Scientist: The target is a PAS domain-containing protein from the Parcubacteria group: MPYRKPVPKKQLLKYLKEIKLLASGFDLLSDHVIITDSNANIMYANGAAERSTGFRVKEMIGKNPGDLWGGKMSPSFYRKMWRVIKTKKKPFVGSVRNLKKDGTAYWQKLCIVPVLDDKSGLKYFLGIEPKINGEENQNASGGD

The starting minibinder is: MSELKEALKLLAKLIKEAPEEKQVEVLEFAAKMIAEIFEGVLNGKAKKAVKKVKKKVKKELKKL

Backbone model:
């Protein structure tokens, strides 16, 4: 299990203030949006992410999605995912099983994009979980 | 923050209008644009970042 250094609380609180300024803007994207550092510690989540997962943004900041709604797939799934996004530095697209804060399971399409610096070093990961077209939000709330 | 709203509406349009065979490419592009805005906010250059993103999204829409 890789060691993940905690982000200092003061730095997280600074990000939360600036992220709140962005939150209403990114809510125009109906899609669940997460940004993490290169160790998958959450630095930003939009309002759609709160609605889809049941966690508040304050509960997310500094945590790994796999310790919250994610991490519910096989270890081989995550080895392939990390090989693609961290080693190959390519986008990963897949279907994942998530668990809301209240314990409700749901399937979700996930796109993770590595964001690189000028020297091709990993800077951020950005996760988008696109809103399923049509009535899926209503059907998902219905327990399917 | 009318510039941010406009840029994000254009991104949403791009995602919605992309044909199935381009959906992964478009999602990758959208993620890069969101990251660019996020970087701008962290560096105190949000207005510049949003303006640049808006231009890039408009160009990408024309390719559809």
């Amino acid at each position: 299990m890789p060691y993940r250094k905690p982000v200092p609380k003061k730095q997280l609180l600074k990000y939360l203030k600036e992220i709140k300024l962005l939150a209403s803007g990114f809510d125009l994207l109906s899609d669940h949006v997460i940004i993490t550092d290169s160790n998958a510690n959450i630095m930003y989540a939009n309002g759609a992410a709160e609605r889809s997962t049941g966690f508040r943004v304050k509960e997310m900041i500094g945590k790994n999605p796999g310790d919250l709604w994610g991490g519910k797939m096989s270890p081989s799934f995550y080895r392939k995912m990390w090989r693609v996004i961290k080693t190959k530095k390519k986008p990963f697209v897949g279907s994942v099983r998530n668990l809301k804060k209240d314990g409700t399971a749901y399937w979700q399409k996930l796109c993770i994009v590595p964001v690189l610096d000028d020297k091709s070093g990993l800077k951020y990961f950005l996760g988008i979980e696109p809103k399923i077209n049509g009535e899926e939000n209503q059907n998902a709330s219905g327990g399917d | 923050m009318s510039e941010l709203k406009e840029a994000l509406k254009l991104l949403a349009k791009l995602i919605k209008e992309a044909p199935e065979e381009k959906q992964v490419e478009v999602l990758e592009f959208a993620a890069k644009m969101i990251a660019e805005i996020f970087e701008g906010v962290l560096n105190g250059k949000a207005k510049k970042a949003v303006k640049k993103v808006k231009k890039k999204v408009k160009k990408e829409l024309k390719k559809l």

Colleague: Every structure and outcome here is a computed prediction, with no laboratory measurement behind it.

Scientist: If we swap in p.Ala31Met, in the binder's second helix, does it hold the target any differently?

Colleague: Not really; predicted binding is much the same. Alanine rests against the target's Val113 and Leu126, and methionine also reaches Cys111, Ile112 and Ile128. But the binder shifts and loses contacts elsewhere, perhaps cancelling the gain. The starting design remains the incumbent.

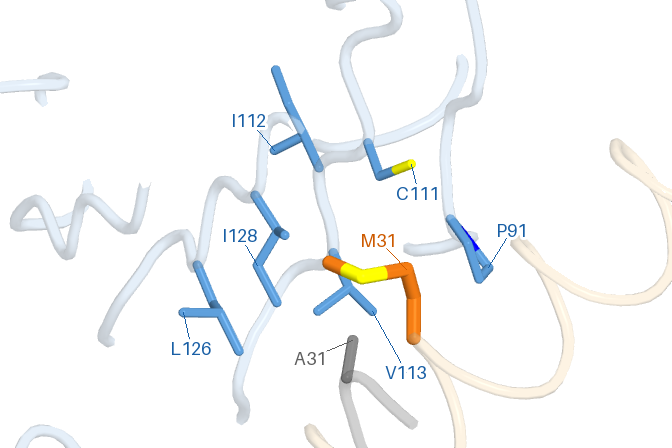
The p.Ala31Met site, with the old side chain gray, the new one orange, and target residues including Cys111, Val113 and Leu126 blue. The close-ups each come from a single predicted structure, whose polar contacts are dashed; the text follows the consensus of the predictions, so the two can differ.

Scientist: Any binding benefit from p.Val24Asp, in the same helix?

Colleague: Yes, a predicted benefit, and it is carried forward. Aspartate keeps valine's contact with target Val93 and adds a salt bridge to target Lys109. That charge pairing probably explains the gain.

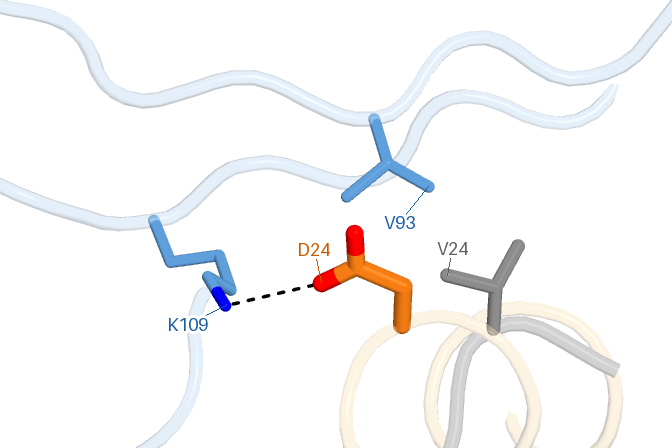
Binder p.Val24Asp beside target Val93 and Lys109.

Scientist: Do p.Ala31Gly and p.Glu39Phe together reduce binding?

Colleague: No, predicted binding holds, and the incumbent stays. Glycine only grazes target Val113, where alanine sat snugly. Farther along the helix, Glu39 skims target Val115 in this model, whereas phenylalanine lies against Leu116, Asp117 and Asp118. The effects may cancel, or both may be small.

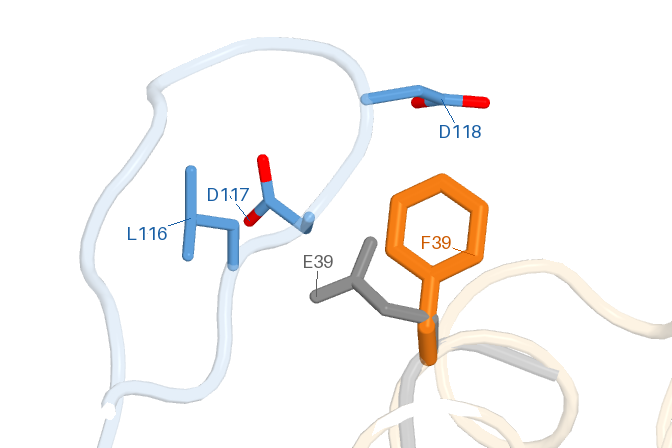
Binder p.Glu39Phe near target Leu116, Asp117 and Asp118, with the old binder laid onto the new pose.

Scientist: What happens when the binder carries p.Leu27Phe?

Colleague: Binding is expected to deteriorate, so leucine stays. From the second helix, it touches the target's Lys109, Cys111, Ile128 and Pro130. Phenylalanine keeps only Cys111 and Pro130, suggesting that a rigid ring fits this part of the sheet less well.

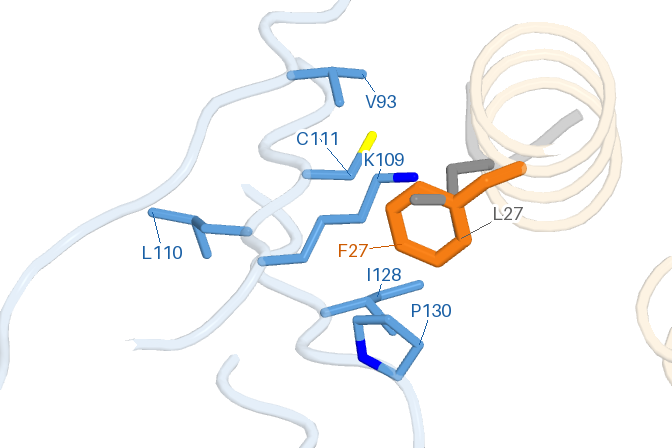
Binder p.Leu27Phe among target Lys109, Cys111, Ile128 and Pro130.

Scientist: Does p.Leu8Val with p.Asp24Val improve binding, or is it a liability?

Colleague: It's a predicted liability, and neither is kept. In the first helix, Val8 retains leucine's contacts with target Gly25 and Phe26 and adds Leu29. Val24 gives up the salt bridge to target Lys109, the likelier cause because it undoes the earlier gain.

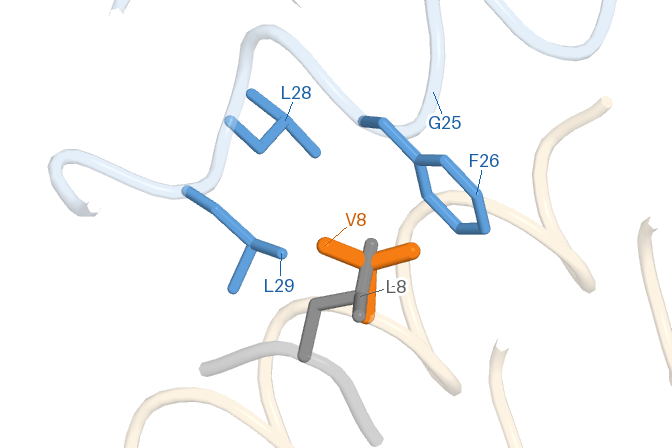
Binder p.Leu8Val beside target Gly25, Phe26 and Leu29.

Scientist: Does the variant with p.Leu4Glu and p.Ala31Asn outperform the incumbent?

Colleague: No, it is predicted to do far worse and is dropped. Beforehand, binder Leu4 has no consistent contact and Ala31 meets target Val113. The variant cannot be placed reliably, so its contacts are unknown. Burying polar asparagine against a hydrophobic sheet could be costly, but neither mutation is isolated.

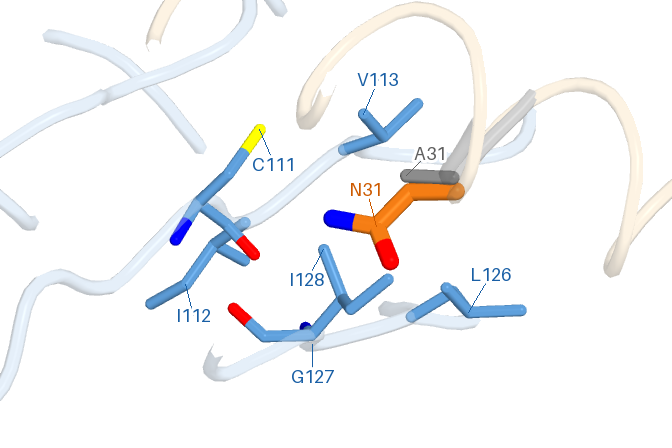
Binder p.Ala31Asn near target Val113 and Leu126, with the variant laid onto the earlier design's pose.

Scientist: With p.Glu28Ile in the second helix, does the binder hold on any differently?

Colleague: Yes, it is modelled to hold better and becomes the incumbent. Glutamate touches only target Pro91, while isoleucine also reaches Val93 and Cys111. A branched hydrocarbon seems to suit this nonpolar patch better than a charge.

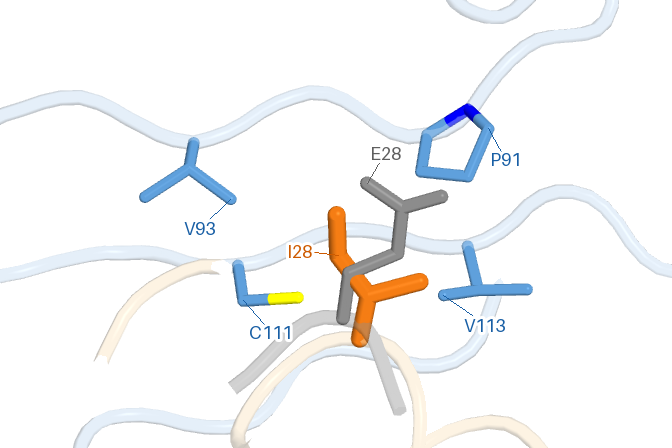
Binder p.Glu28Ile facing target Pro91, Val93 and Cys111.

Scientist: Is there any benefit from p.Ala35Val, farther along that helix?

Colleague: No predicted benefit and no harm, so alanine stays. Valine firms up alanine's glancing contacts with target Val115 and Leu126. Other contacts disappear, including binder Leu4 with target Leu22, which may offset that.

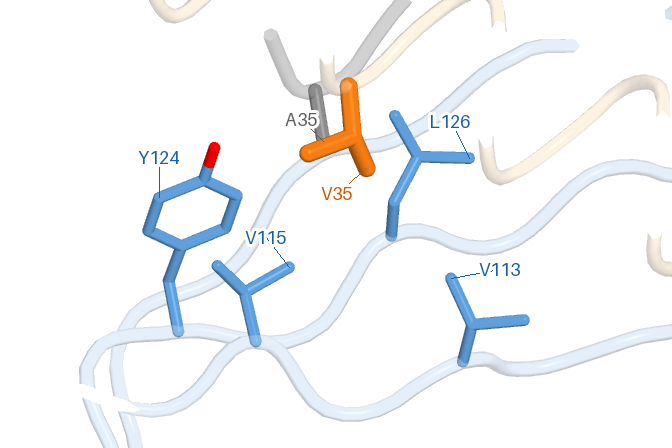
Binder p.Ala35Val beside target Val115 and Leu126.

Scientist: Does p.Ile28Thr reduce binding?

Colleague: Yes, in the prediction it does, so isoleucine is retained. Threonine is smaller and more polar, and it keeps target Pro91 but loses Val93 and Cys111. As with glutamate, incomplete nonpolar coverage appears to be the cost.

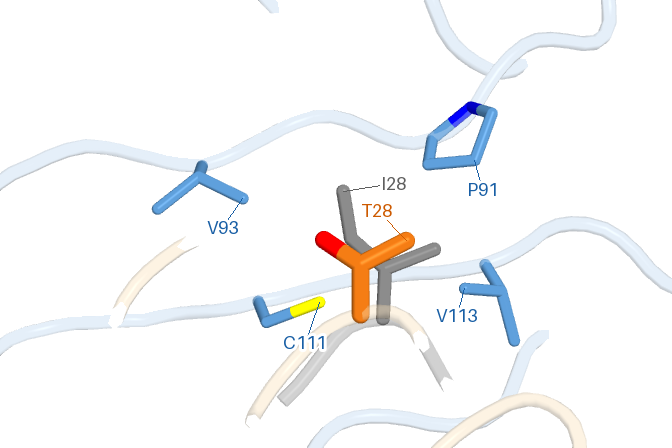
Binder p.Ile28Thr facing target Pro91, Val93 and Cys111.

Scientist: What happens with p.Ala46Glu, in the third helix?

Colleague: Computed binding stays about level, and the incumbent stands. Neither side chain makes a lasting contact with the target, so the added charge apparently finds no partner.

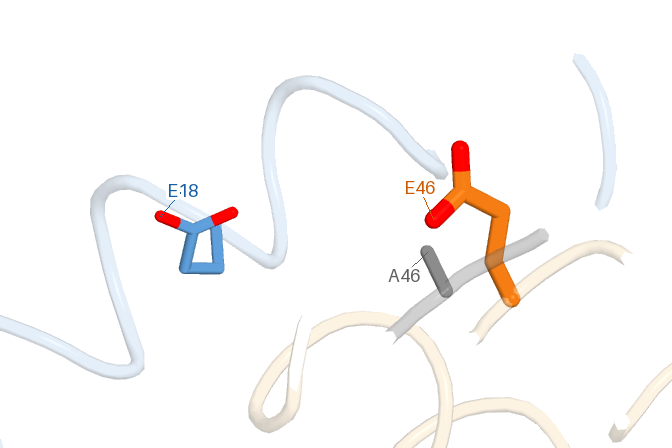
Binder p.Ala46Glu near target Glu18.

Scientist: Do p.Lys32Tyr and p.Val41Tyr, both in the second helix, improve binding, or are they a liability?

Colleague: They improve predicted binding, and both are kept. Tyr32 preserves lysine's contact with target Val113 and adds Pro91, a ring that aromatic side chains often stack against. Tyr41 keeps valine's contacts with target Glu18 and Leu22 but loses Ile19. This trial cannot divide the credit.

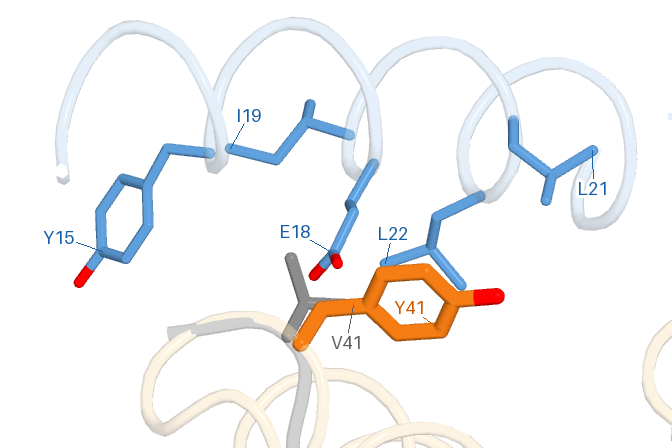
Binder p.Val41Tyr beside target Glu18, Ile19 and Leu22.

Scientist: Does p.Leu27Ile outperform the incumbent?

Colleague: No, it underperforms by a wide predicted margin and is dropped. Here leucine touches target Lys109, Cys111 and Pro130, while isoleucine keeps only Pro130. Binder Asp24, Ile28 and Ala31 also lose contacts. Branching closer to the backbone may disturb how the helix sits on the sheet.

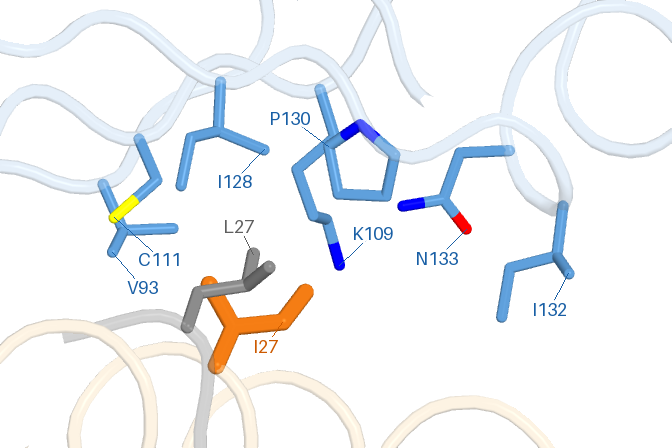
Binder p.Leu27Ile among target Lys109, Cys111 and Pro130.

Scientist: If we swap in p.Leu8Met and p.Ala46Leu, does the hold change?

Colleague: Yes, the modelled hold is better, and both join the incumbent. Met8 keeps target Gly25 and Phe26 and extends to Leu28. Leu46 reaches target Glu18 and Leu22, which alanine did not. Binder Tyr41 also gains a hydrogen bond to the backbone of target Tyr15. Fuller coverage of the target's helical surface is a plausible reason, though either mutation could be responsible.

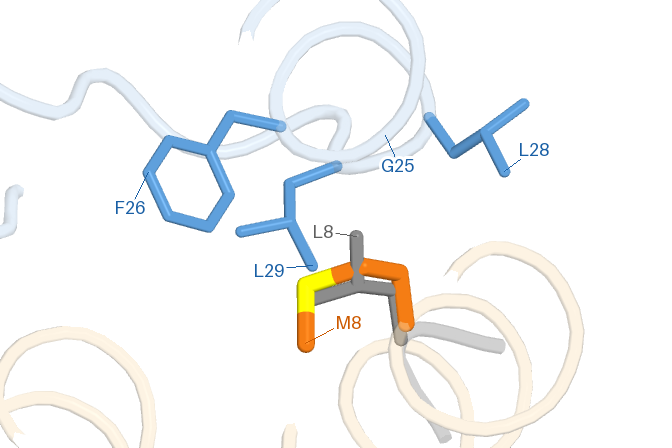
Binder p.Leu8Met beside target Gly25, Phe26 and Leu28.

Scientist: Any benefit from p.Asp24Trp with p.Tyr41Trp?

Colleague: None. The pair is a predicted liability and is discarded. Trp24 touches target Val93, Gly94 and Lys109 but cannot form aspartate's salt bridge. Trp41 keeps tyrosine's neighbours but loses the hydrogen bond to target Tyr15. Either polar loss could matter.

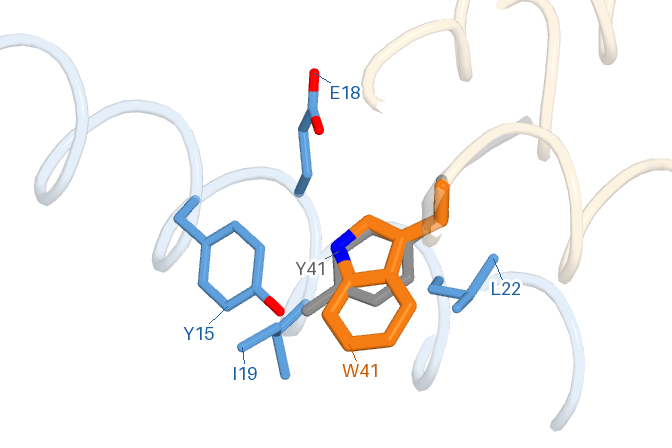
Binder p.Tyr41Trp among target Tyr15, Glu18, Ile19 and Leu22.

Scientist: Does p.Ala30Val, in the second helix, reduce binding?

Colleague: Yes, predicted binding falls, so alanine stays. Both side chains merely brush target Ile128, so the local contacts don't explain it. The binder's Leu4, Lys9 and Ile15 lose target contacts, hinting that the extra bulk nudges the first helix.

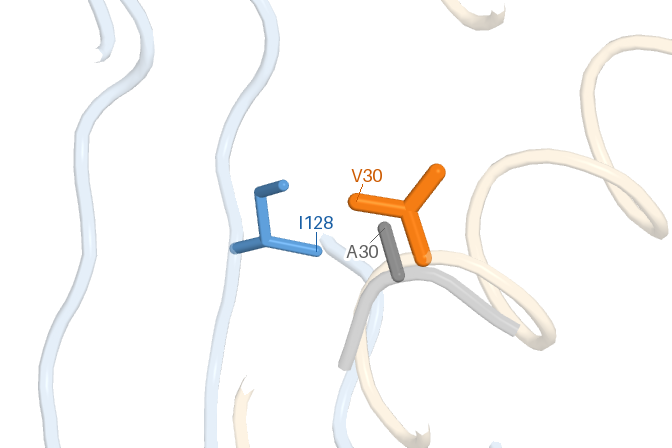
Binder p.Ala30Val near target Ile128.

Scientist: What happens when the binder carries p.Leu4Thr and p.Glu39Lys?

Colleague: Binding is expected to deteriorate, and neither is kept. In the incumbent, Leu4 lies against target Leu21, Leu22 and Gly25, all lost with threonine. Glu39 forms a salt bridge with target Lys123 and a hydrogen bond to Tyr124. Lysine loses both and may repel Lys123. The two effects cannot be separated.

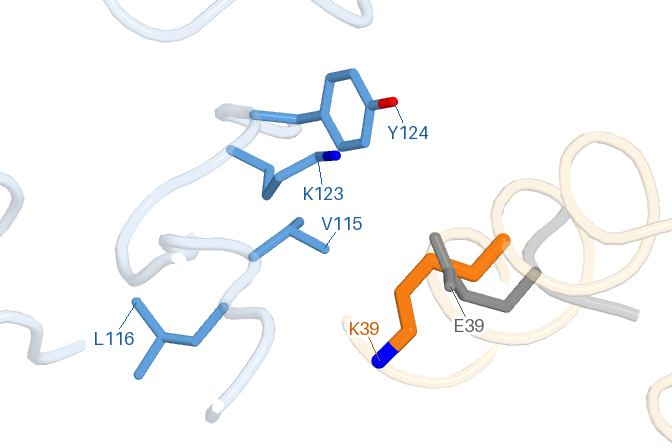
Binder p.Glu39Lys near target Val115, Lys123 and Tyr124.

Scientist: Which design is best overall?

Colleague: The one carrying p.Leu8Met, p.Val24Asp, p.Glu28Ile, p.Lys32Tyr, p.Val41Tyr and p.Ala46Leu. Its interface is confidently modelled, and it is predicted to bind far better than the start: MSELKEAMKLLAKLIKEAPEEKQDEVLIFAAYMIAEIFEGYLNGKLKKAVKKVKKKVKKELKKL

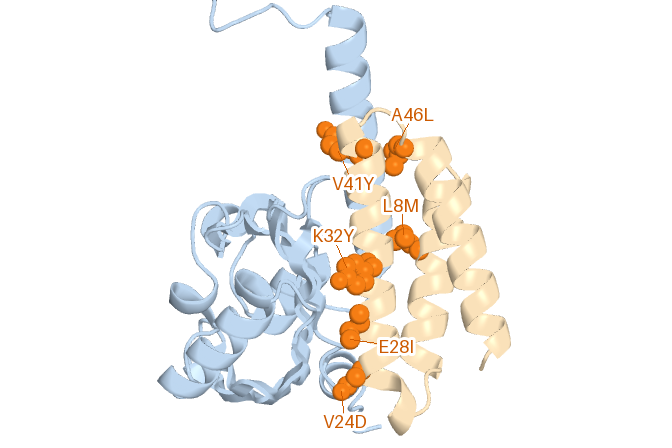
The final complex, with the target pale blue, the binder pale orange, and side chains that differ from the start as orange spheres.

Scientist: So what does this target want from a binder?

Colleague: Against the target's sheet, the predictions favor binder Asp24 to pair with Lys109, Leu27 to fit beside Cys111 and Pro130, and nonpolar Ile28 to cover Pro91, Val93 and Cys111. Single mutations support each choice.

They also favor binder Tyr32 with Tyr41, and Met8 with Leu46, though the evidence comes only in pairs. Tyr32 covers target Pro91 and Val113, while the others line the target from Tyr15 to Leu28. The binder's Leu4, Ile34, Ile37 and Phe38 add hydrophobic contact around target Leu22 and Phe26. Binder Glu39 pairs with target Lys123, although phenylalanine is tolerated there in an earlier combination.

The predictions argue against phenylalanine or isoleucine at binder position 27, glutamate or threonine at 28, valine at 30, and losing the charge at 24. Less certainly, they disfavor polar residues at 4 and 31, lysine at 39, and tryptophan at 41.